# Nanobody substitutions against a Vulcanisaeta vWA domain-containing protein

The target was a vWA domain-containing protein from Vulcanisaeta, possibly a single domain of it.

Target sequence: MLTRSRSNSKHVICVTDGRTVNSSMCIKEAVKLRRSGTTISTIAIGENSDDELLMRLSKIGGGLFIKISSIHDLGKALIMDKLHSI

Starting nanobody, numbered sequentially rather than by an antibody scheme: QVQLVESGGGLVQAGGSLRLSCAASGRTSSIESYGWFRQAPGKERESVAAILWSSGLTHYADSVKGRFTISRDNSKNTVYLQMNSLKPEDTAVYYCAASRIYVYENTSPMDYWGQGTQVTVSS

Predicted complex (target, then binder):
């Protein structure tokens, strides 16, 4: 399903606490999404997340990279992302 | 709940070096980001450097890259800013700040601030 709107662009938030992703595949998927007009933010949780990959994905996706130490801050992170993105 | 105390500021000639320290105390276990900010007279406060506590990942303002290094000592709950090749335009009050959340590409919202330490670079 495709959603096309410049004033209400589709926005994806990737949240993770781990490092088990295939980085080259994740990058390829981020490029595909961005080309379709989708923006991408990433939220890294805790000590085991792959912060460098997630920061790279957010740069590709035109969104924010947000780092938090605990799931308890996820609500704040989501609000901050919403205020930054439309 | 978190207190930050800066030290190490002072007067230095251009080309010189200083090391700033920020000792954190209190409920620091939830802090994910520490940063150094500076404010020159008549200017807005600006981010200088930041460090993610858990990963050690760092970020710097373009104006200080290659000259300043942020680092940490986990055993002392202390963050440092090593400032080399100082220029008169680095003159400012430097603040340590800490937050539960780090946000790249924007000024991170900082929950806690130190009192500041003056750095003066003479030509």
């Amino acid at each position: 399903m495709l959603t096309r709107s410049r004033s209400n662009s589709k926005h994806v938030i990737c949240v993770t606490d781990g490092r088990t992703v295939n980085s080259s595949m994740c990058i390829k998927e981020a490029v595909k999404l961005r080309r379709s007009g989708t923006t991408i933010s990433t939220i890294a949780i805790g000590e085991n997340s792959d912060d460098e990959l997630l920061m790279r994905l957010s740069k590709i996706g035109g969104g924010l990279f947000i780092k938090i130490s605990s799931i308890h801050d996820l609500g704040k992170a989501l609000i901050m992302d919403k205020l930054h993105s439309i | 709940q978190v207190q930050l105390v800066e030290s190490g500021g002072g007067l230095v000639q251009a080309g010189g070096s200083l090391r700033l320290s920020c000792a954190a105390s209190g409920r620091t276990s939830s802090i994910e980001s520490y940063g150094w900010f500076r404010q020159a007279p008549g200017k807005e406060r600006e981010s200088v450097a930041a460090i993610l506590w858990s990963s050690g990942l760092t970020h710097y303002a373009d104006s200080v890259k290659g000259r300043f290094t942020i680092s940490r000592d986990n055993s002392k709950n202390t963050v440092y800013l090593q400032m080399n090749s100082l220029k008169p335009e680095d003159t400012a009050v430097y603040y340590c700040a800490a937050s539960r959340i780090y946000v790249y590409e924007n000024t991170s919202p900082m929950d806690y601030w130190g009192q500041g330490t003056q750095v003066t670079v003479s030509s």

All structures and binding outcomes here were computational estimates, and none was measured.

Variant 1. With E32→K in the binder's CDR1, the target was predicted to be engaged about as well as by the starting design, which remained the incumbent. Lysine kept glutamate's contacts with target K67 and I68 and added S69, while CDR2 lost a few contacts. The tolerated charge reversal suggested that charge mattered little here.

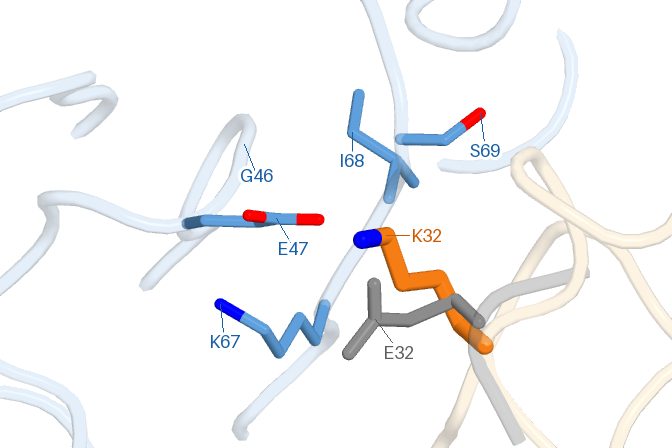
E32→K beside target K67, I68 and S69, with the old side chain gray, the new one orange and target residues blue. Throughout, dashed lines are the polar contacts of just the one model drawn; the description keeps to bonds found in a majority of the models.

Variant 2. Introduced into CDR3, R100→W produced a predicted gain in binding and was carried forward. Arginine had formed a salt bridge with target D73 but sat close to the like-charged K76. Tryptophan lay against both and reached target I68. A broad, neutral ring probably suited this mixed patch by adding packing and removing repulsion.

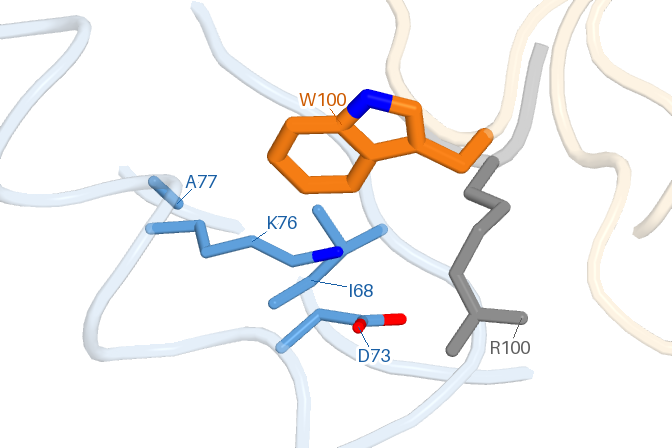
R100→W with target I68, D73, K76 and A77.

Variant 3. E105→P, also in CDR3, was an upgrade to modelled binding and joined the incumbent. Glutamate had only grazed target K59, G63 and L64, whereas proline rested on L64. Proline may have helped by offering a nonpolar surface to the leucine and by stiffening the loop.

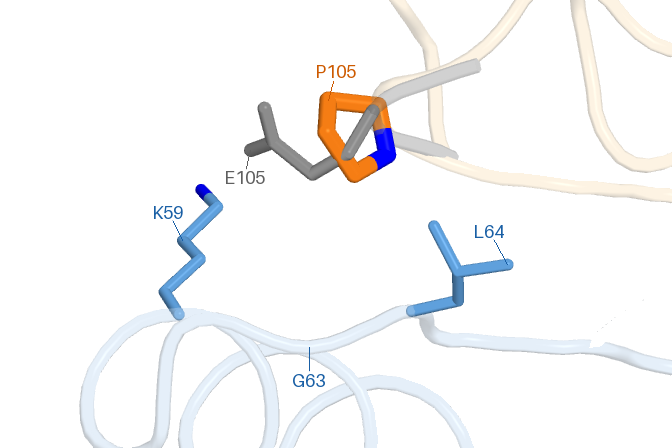
E105→P near target K59, G63 and L64.

Variant 4. With E32→Q in place, predicted binding roughly matched that of the incumbent, which was retained. Glutamine still touched target I68 and S69 but left K67, and binder S55 lost its hydrogen bond to target D51. Again the negative charge appeared dispensable.

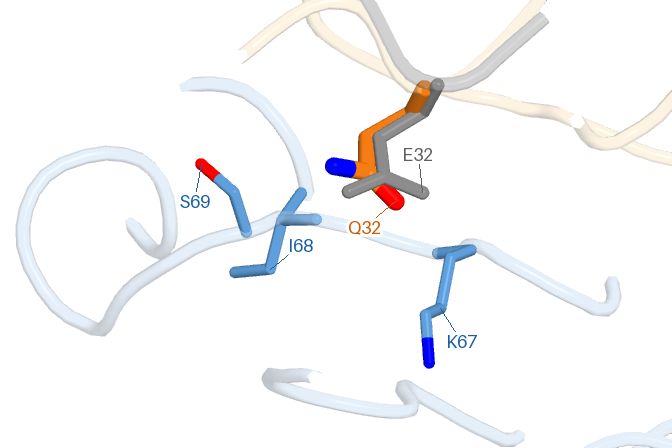
E32→Q beside target K67, I68 and S69.

Variant 5. Introduced together, S55→Y in CDR2 and Y104→F in CDR3 produced a loss in computed binding and were dropped. Tyrosine at binder position 55 hydrogen-bonded to target E52, where serine had bonded to D51. Binder F104 preserved the contacts with target M55, K59 and F65. This cast suspicion on S55→Y, although the pair alone could not settle the matter.

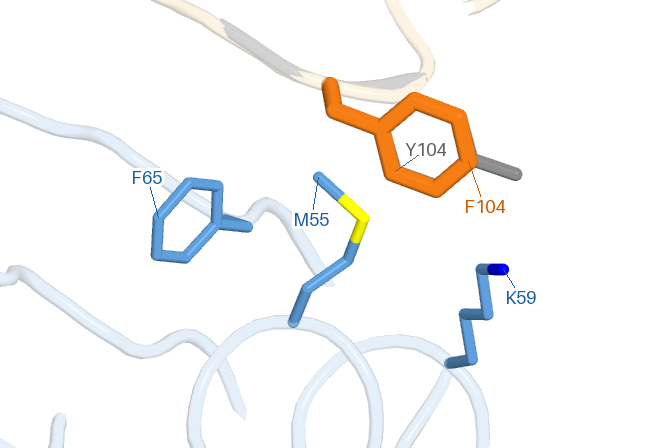
Y104→F with target M55, K59 and F65.

Variant 6. Y104→I was a large downgrade to predicted binding and was not kept. The backbone hydrogen bond to target F65 survived, but side-chain packing against target M55, K59 and F65 disappeared. Binder E32, L52 and S55 also lost contacts, so the disturbance extended beyond CDR3.

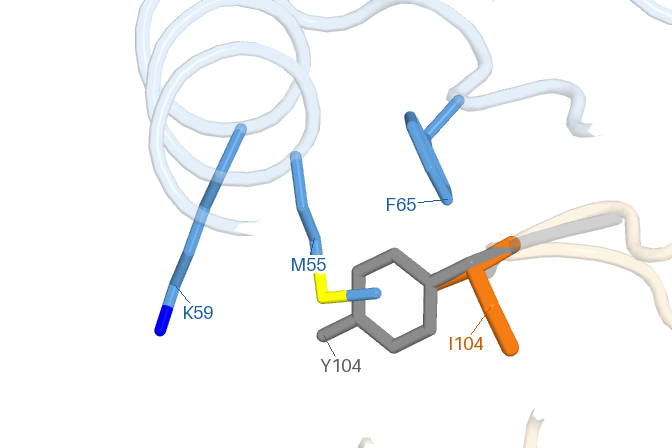
Y104→I with target M55, K59 and F65.

Variant 7. With Y104→G in place, the modelled nanobody engaged the target about as well as the incumbent, and tyrosine stayed. Glycine likewise kept only the backbone bond to target F65, while binder I101 gained contacts with target A77 and M80. Loss of the ring therefore could not by itself explain the isoleucine result. Isoleucine's β-branched shape may instead have fitted poorly beside the paired backbones.

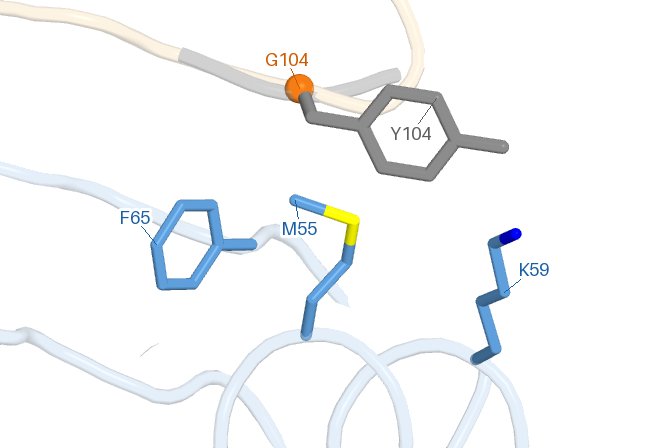
Y104→G with target M55, K59 and F65.

Variant 8. Introduced into CDR3, I101→D and Y102→H produced a large predicted loss in binding and were discarded. Binder I101 had rested on target I66 and I68, while binder Y102 had covered target M55 and F65 and paired with the K67 backbone. The variant could not be placed reliably, so its contacts were unknown. Burying a charge among isoleucines was a plausible cost, but neither substitution was isolated.

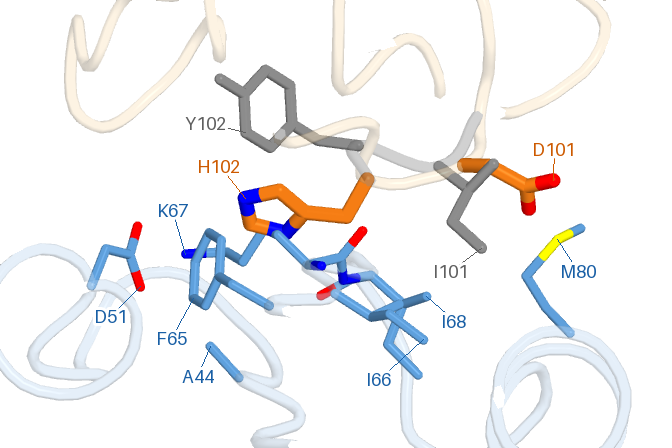
I101→D and Y102→H laid onto the earlier design's pose, near target F65, I66, K67, I68 and M80.

Variant 9. W53→R in CDR2 was an upgrade to computed binding and entered the incumbent. Tryptophan had made no consistent contact, whereas arginine hydrogen-bonded to S69 in a target loop. Binder E32 gained a bond to the same serine, and binder S54 and I101 picked up target E47 and M80, respectively. A long hydrogen-bond donor seemed to suit this polar loop.

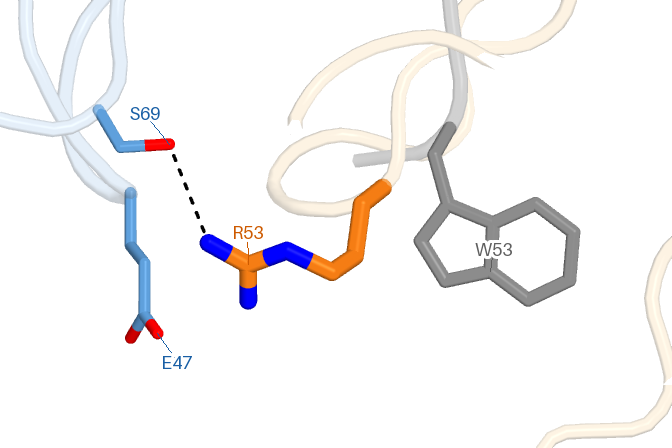
W53→R near target E47 and S69.

Variant 10. With I101→E and N106→Y in place, the target was predicted to be engaged far worse than by the incumbent, and both were dropped. Binder I101 had sat among target I66, I68, A77 and M80, and binder N106 against target H84. No dependable binding geometry emerged. A second steep loss involving an acid at position 101 suggested that this hydrophobic site disfavored negative charge, though N106→Y may have contributed.

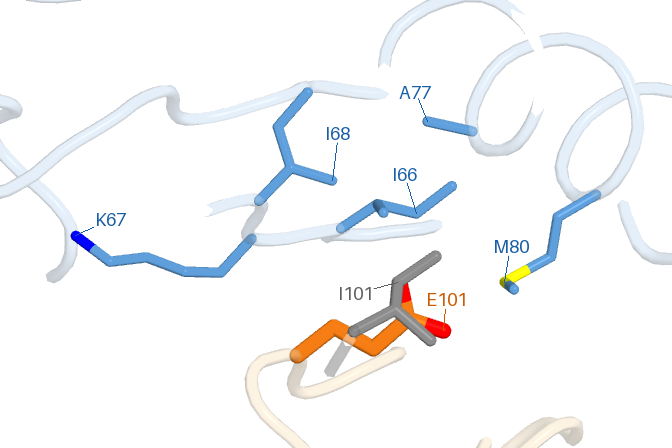
I101→E with target I66, I68, A77 and M80.

Variant 11. Introduced into the incumbent, E32→T produced a loss in modelled binding and was set aside. Threonine touched target K67, I68 and S69, but the hydrogen bonds to S69 from binder positions 32 and 53 both vanished. Binder W100 also lost contact with target I68 and D73. Since lysine and glutamine had been tolerated in earlier incumbents, side-chain length may have mattered more than charge.

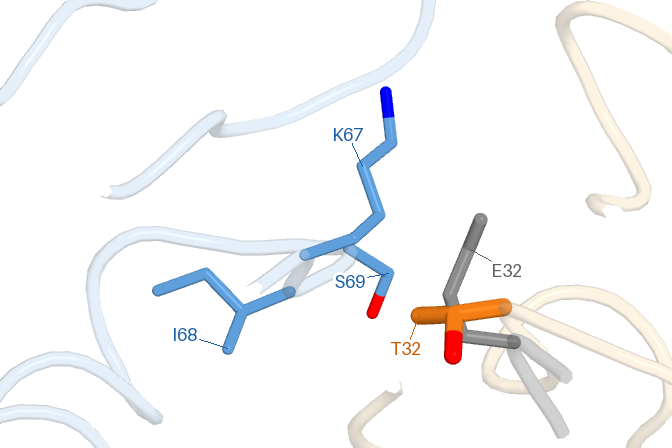
E32→T beside target K67, I68 and S69.

Variant 12. Y104→F alone was neutral for predicted binding, leaving the incumbent unchanged. Phenylalanine kept the packing on target M55 and K59 and the backbone bond to F65, which it also leaned against. The hydroxyl thus appeared unnecessary, making S55→Y the likelier cause of the loss in variant 5, although the incumbent had since changed.

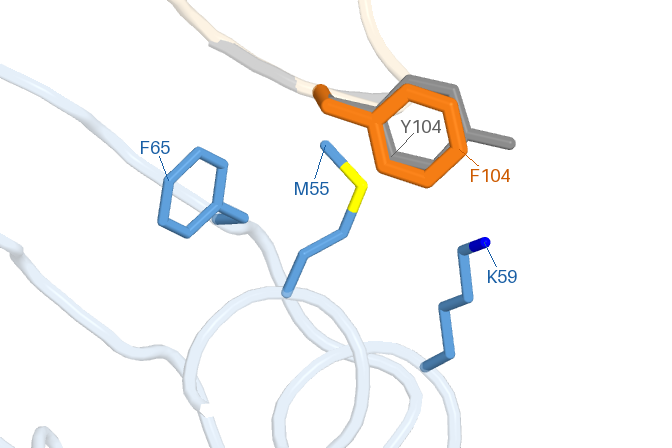
Y104→F beside target M55, K59 and F65.

Variant 13. With the reversion W100→R in place, computed binding was weaker than the incumbent's, so tryptophan stayed. The salt bridge to target D73 returned, along with the nearby like charge of K76, at the expense of the ring's packing. Binder E32 and R53 also lost their bonds to target S69. The result agreed with variant 2.

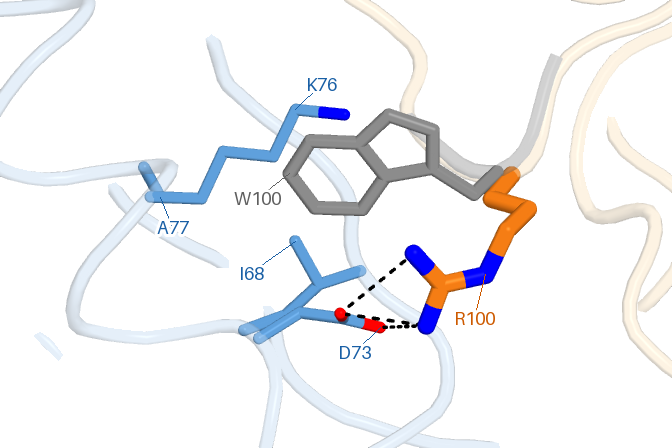
W100→R with target I68, D73, K76 and A77.

Variant 14. Introduced together, Y102→F and P105→A produced a large loss in predicted binding and were not kept. Phenylalanine retained the contact with target F65 and the backbone bond to K67, while alanine only brushed target G63 and L64. These modest changes did not explain the size of the loss. Proline's packing and rigidity, the tyrosine hydroxyl, or both may have mattered.

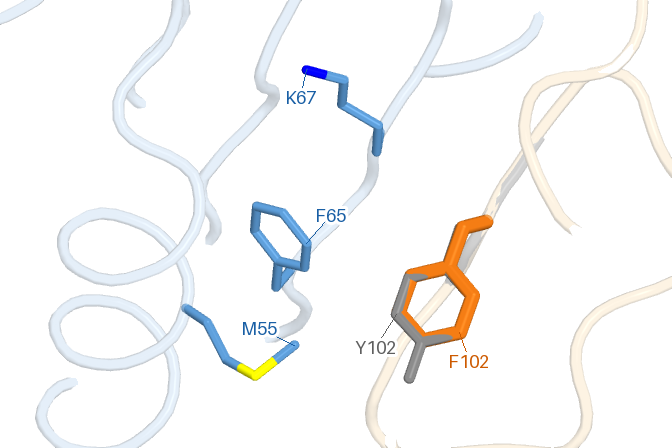
Y102→F with target M55, F65 and K67.

Variant 15. The pair L57→M in CDR2 and I101→V in CDR3 was an upgrade to modelled binding, and both were carried forward. Methionine touched target D51, E52, M55 and F65, just as leucine had. Valine kept target I68 and M80 but gave up I66 and A77, while binder V103 gained target M80 and binder S54 gained target G46. Subtle repacking may have been responsible, and neither substitution could be credited alone.

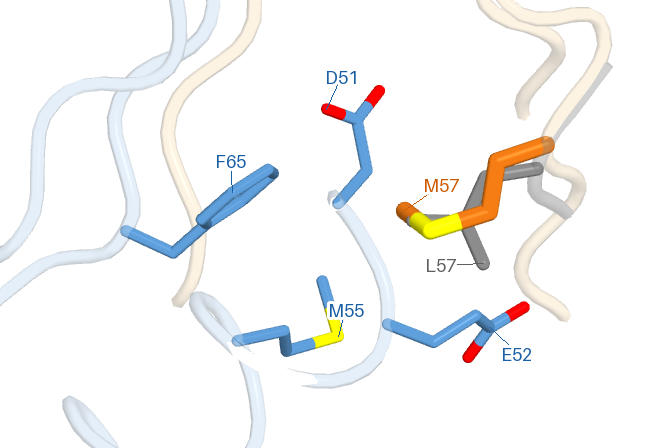
L57→M with target D51, E52, M55 and F65.

Variant 16. With M57→K in place, the target was predicted to be engaged less well than by the incumbent, so methionine remained. Lysine formed a salt bridge with target E52 but abandoned D51, M55 and F65. As at binder position 100, an ion pair apparently did not repay the loss of broader packing.

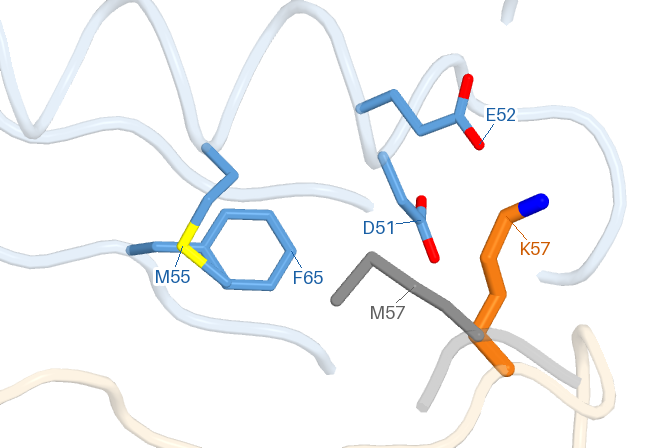
M57→K with target D51, E52, M55 and F65.

Variant 17. Introduced into CDR2, S54→T produced no net change in computed binding and was not adopted. Threonine kept the hydrogen bond to the target G46 backbone, added one to K67 and touched S69. Binder E32 and R53 meanwhile lost their bonds to target S69, so gains and losses may have cancelled.

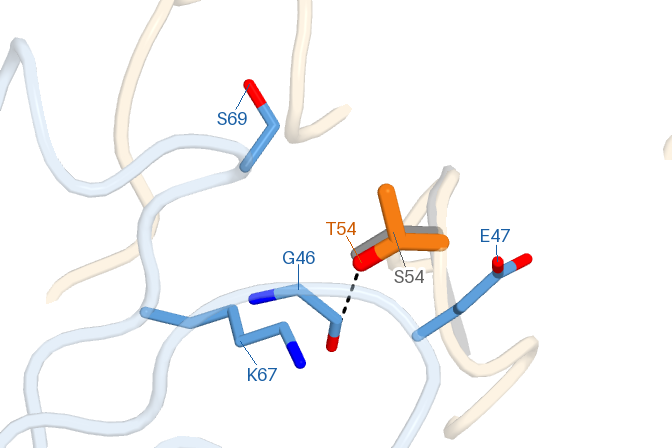
S54→T near target G46, E47, K67 and S69.

The best design overall was variant 15, which carried W53→R, L57→M, R100→W, I101→V and E105→P. It was predicted to bind far better than the starting nanobody, and its interface was modelled with confidence.

Final sequence: QVQLVESGGGLVQAGGSLRLSCAASGRTSSIESYGWFRQAPGKERESVAAILRSSGMTHYADSVKGRFTISRDNSKNTVYLQMNSLKPEDTAVYYCAASWVYVYPNTSPMDYWGQGTQVTVSS

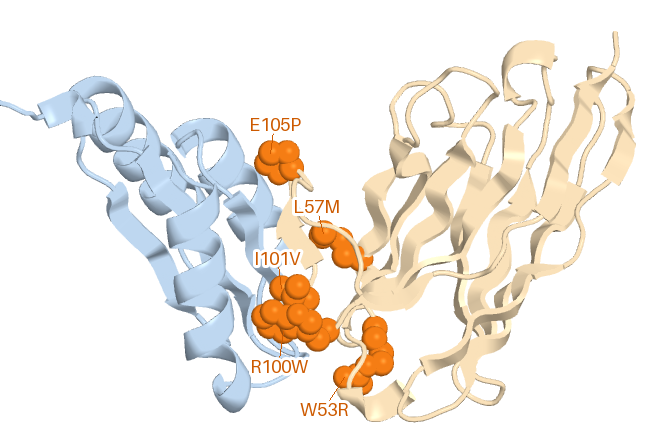
The whole final complex, with the target pale blue, the binder pale orange and the side chains that differ from the start as orange spheres.

The predictions favored a CDR3 laid along the target's L64–I68 strand, with the backbones of binder Y102 and Y104 bonded to target K67 and F65. Around that pairing, the best binder had a large neutral aromatic at 100, compact hydrophobic residues at 101 and 103, tyrosine at 102 and proline at 105. Position 104 accepted tyrosine, phenylalanine or glycine. In CDR2, the favored design used methionine at 57 against target M55 and F65, small hydroxyl residues at 54 and 55, and arginine at 53 toward target S69, joined by a long polar side chain at CDR1 position 32.

The predictions disfavored trading packing for a salt bridge at binder position 57 or 100, and also disfavored isoleucine at 104 and threonine at 32. Acids at 101, tyrosine at 55 and the joint replacement of Y102 and P105 also looked best avoided, although that evidence came only from paired substitutions.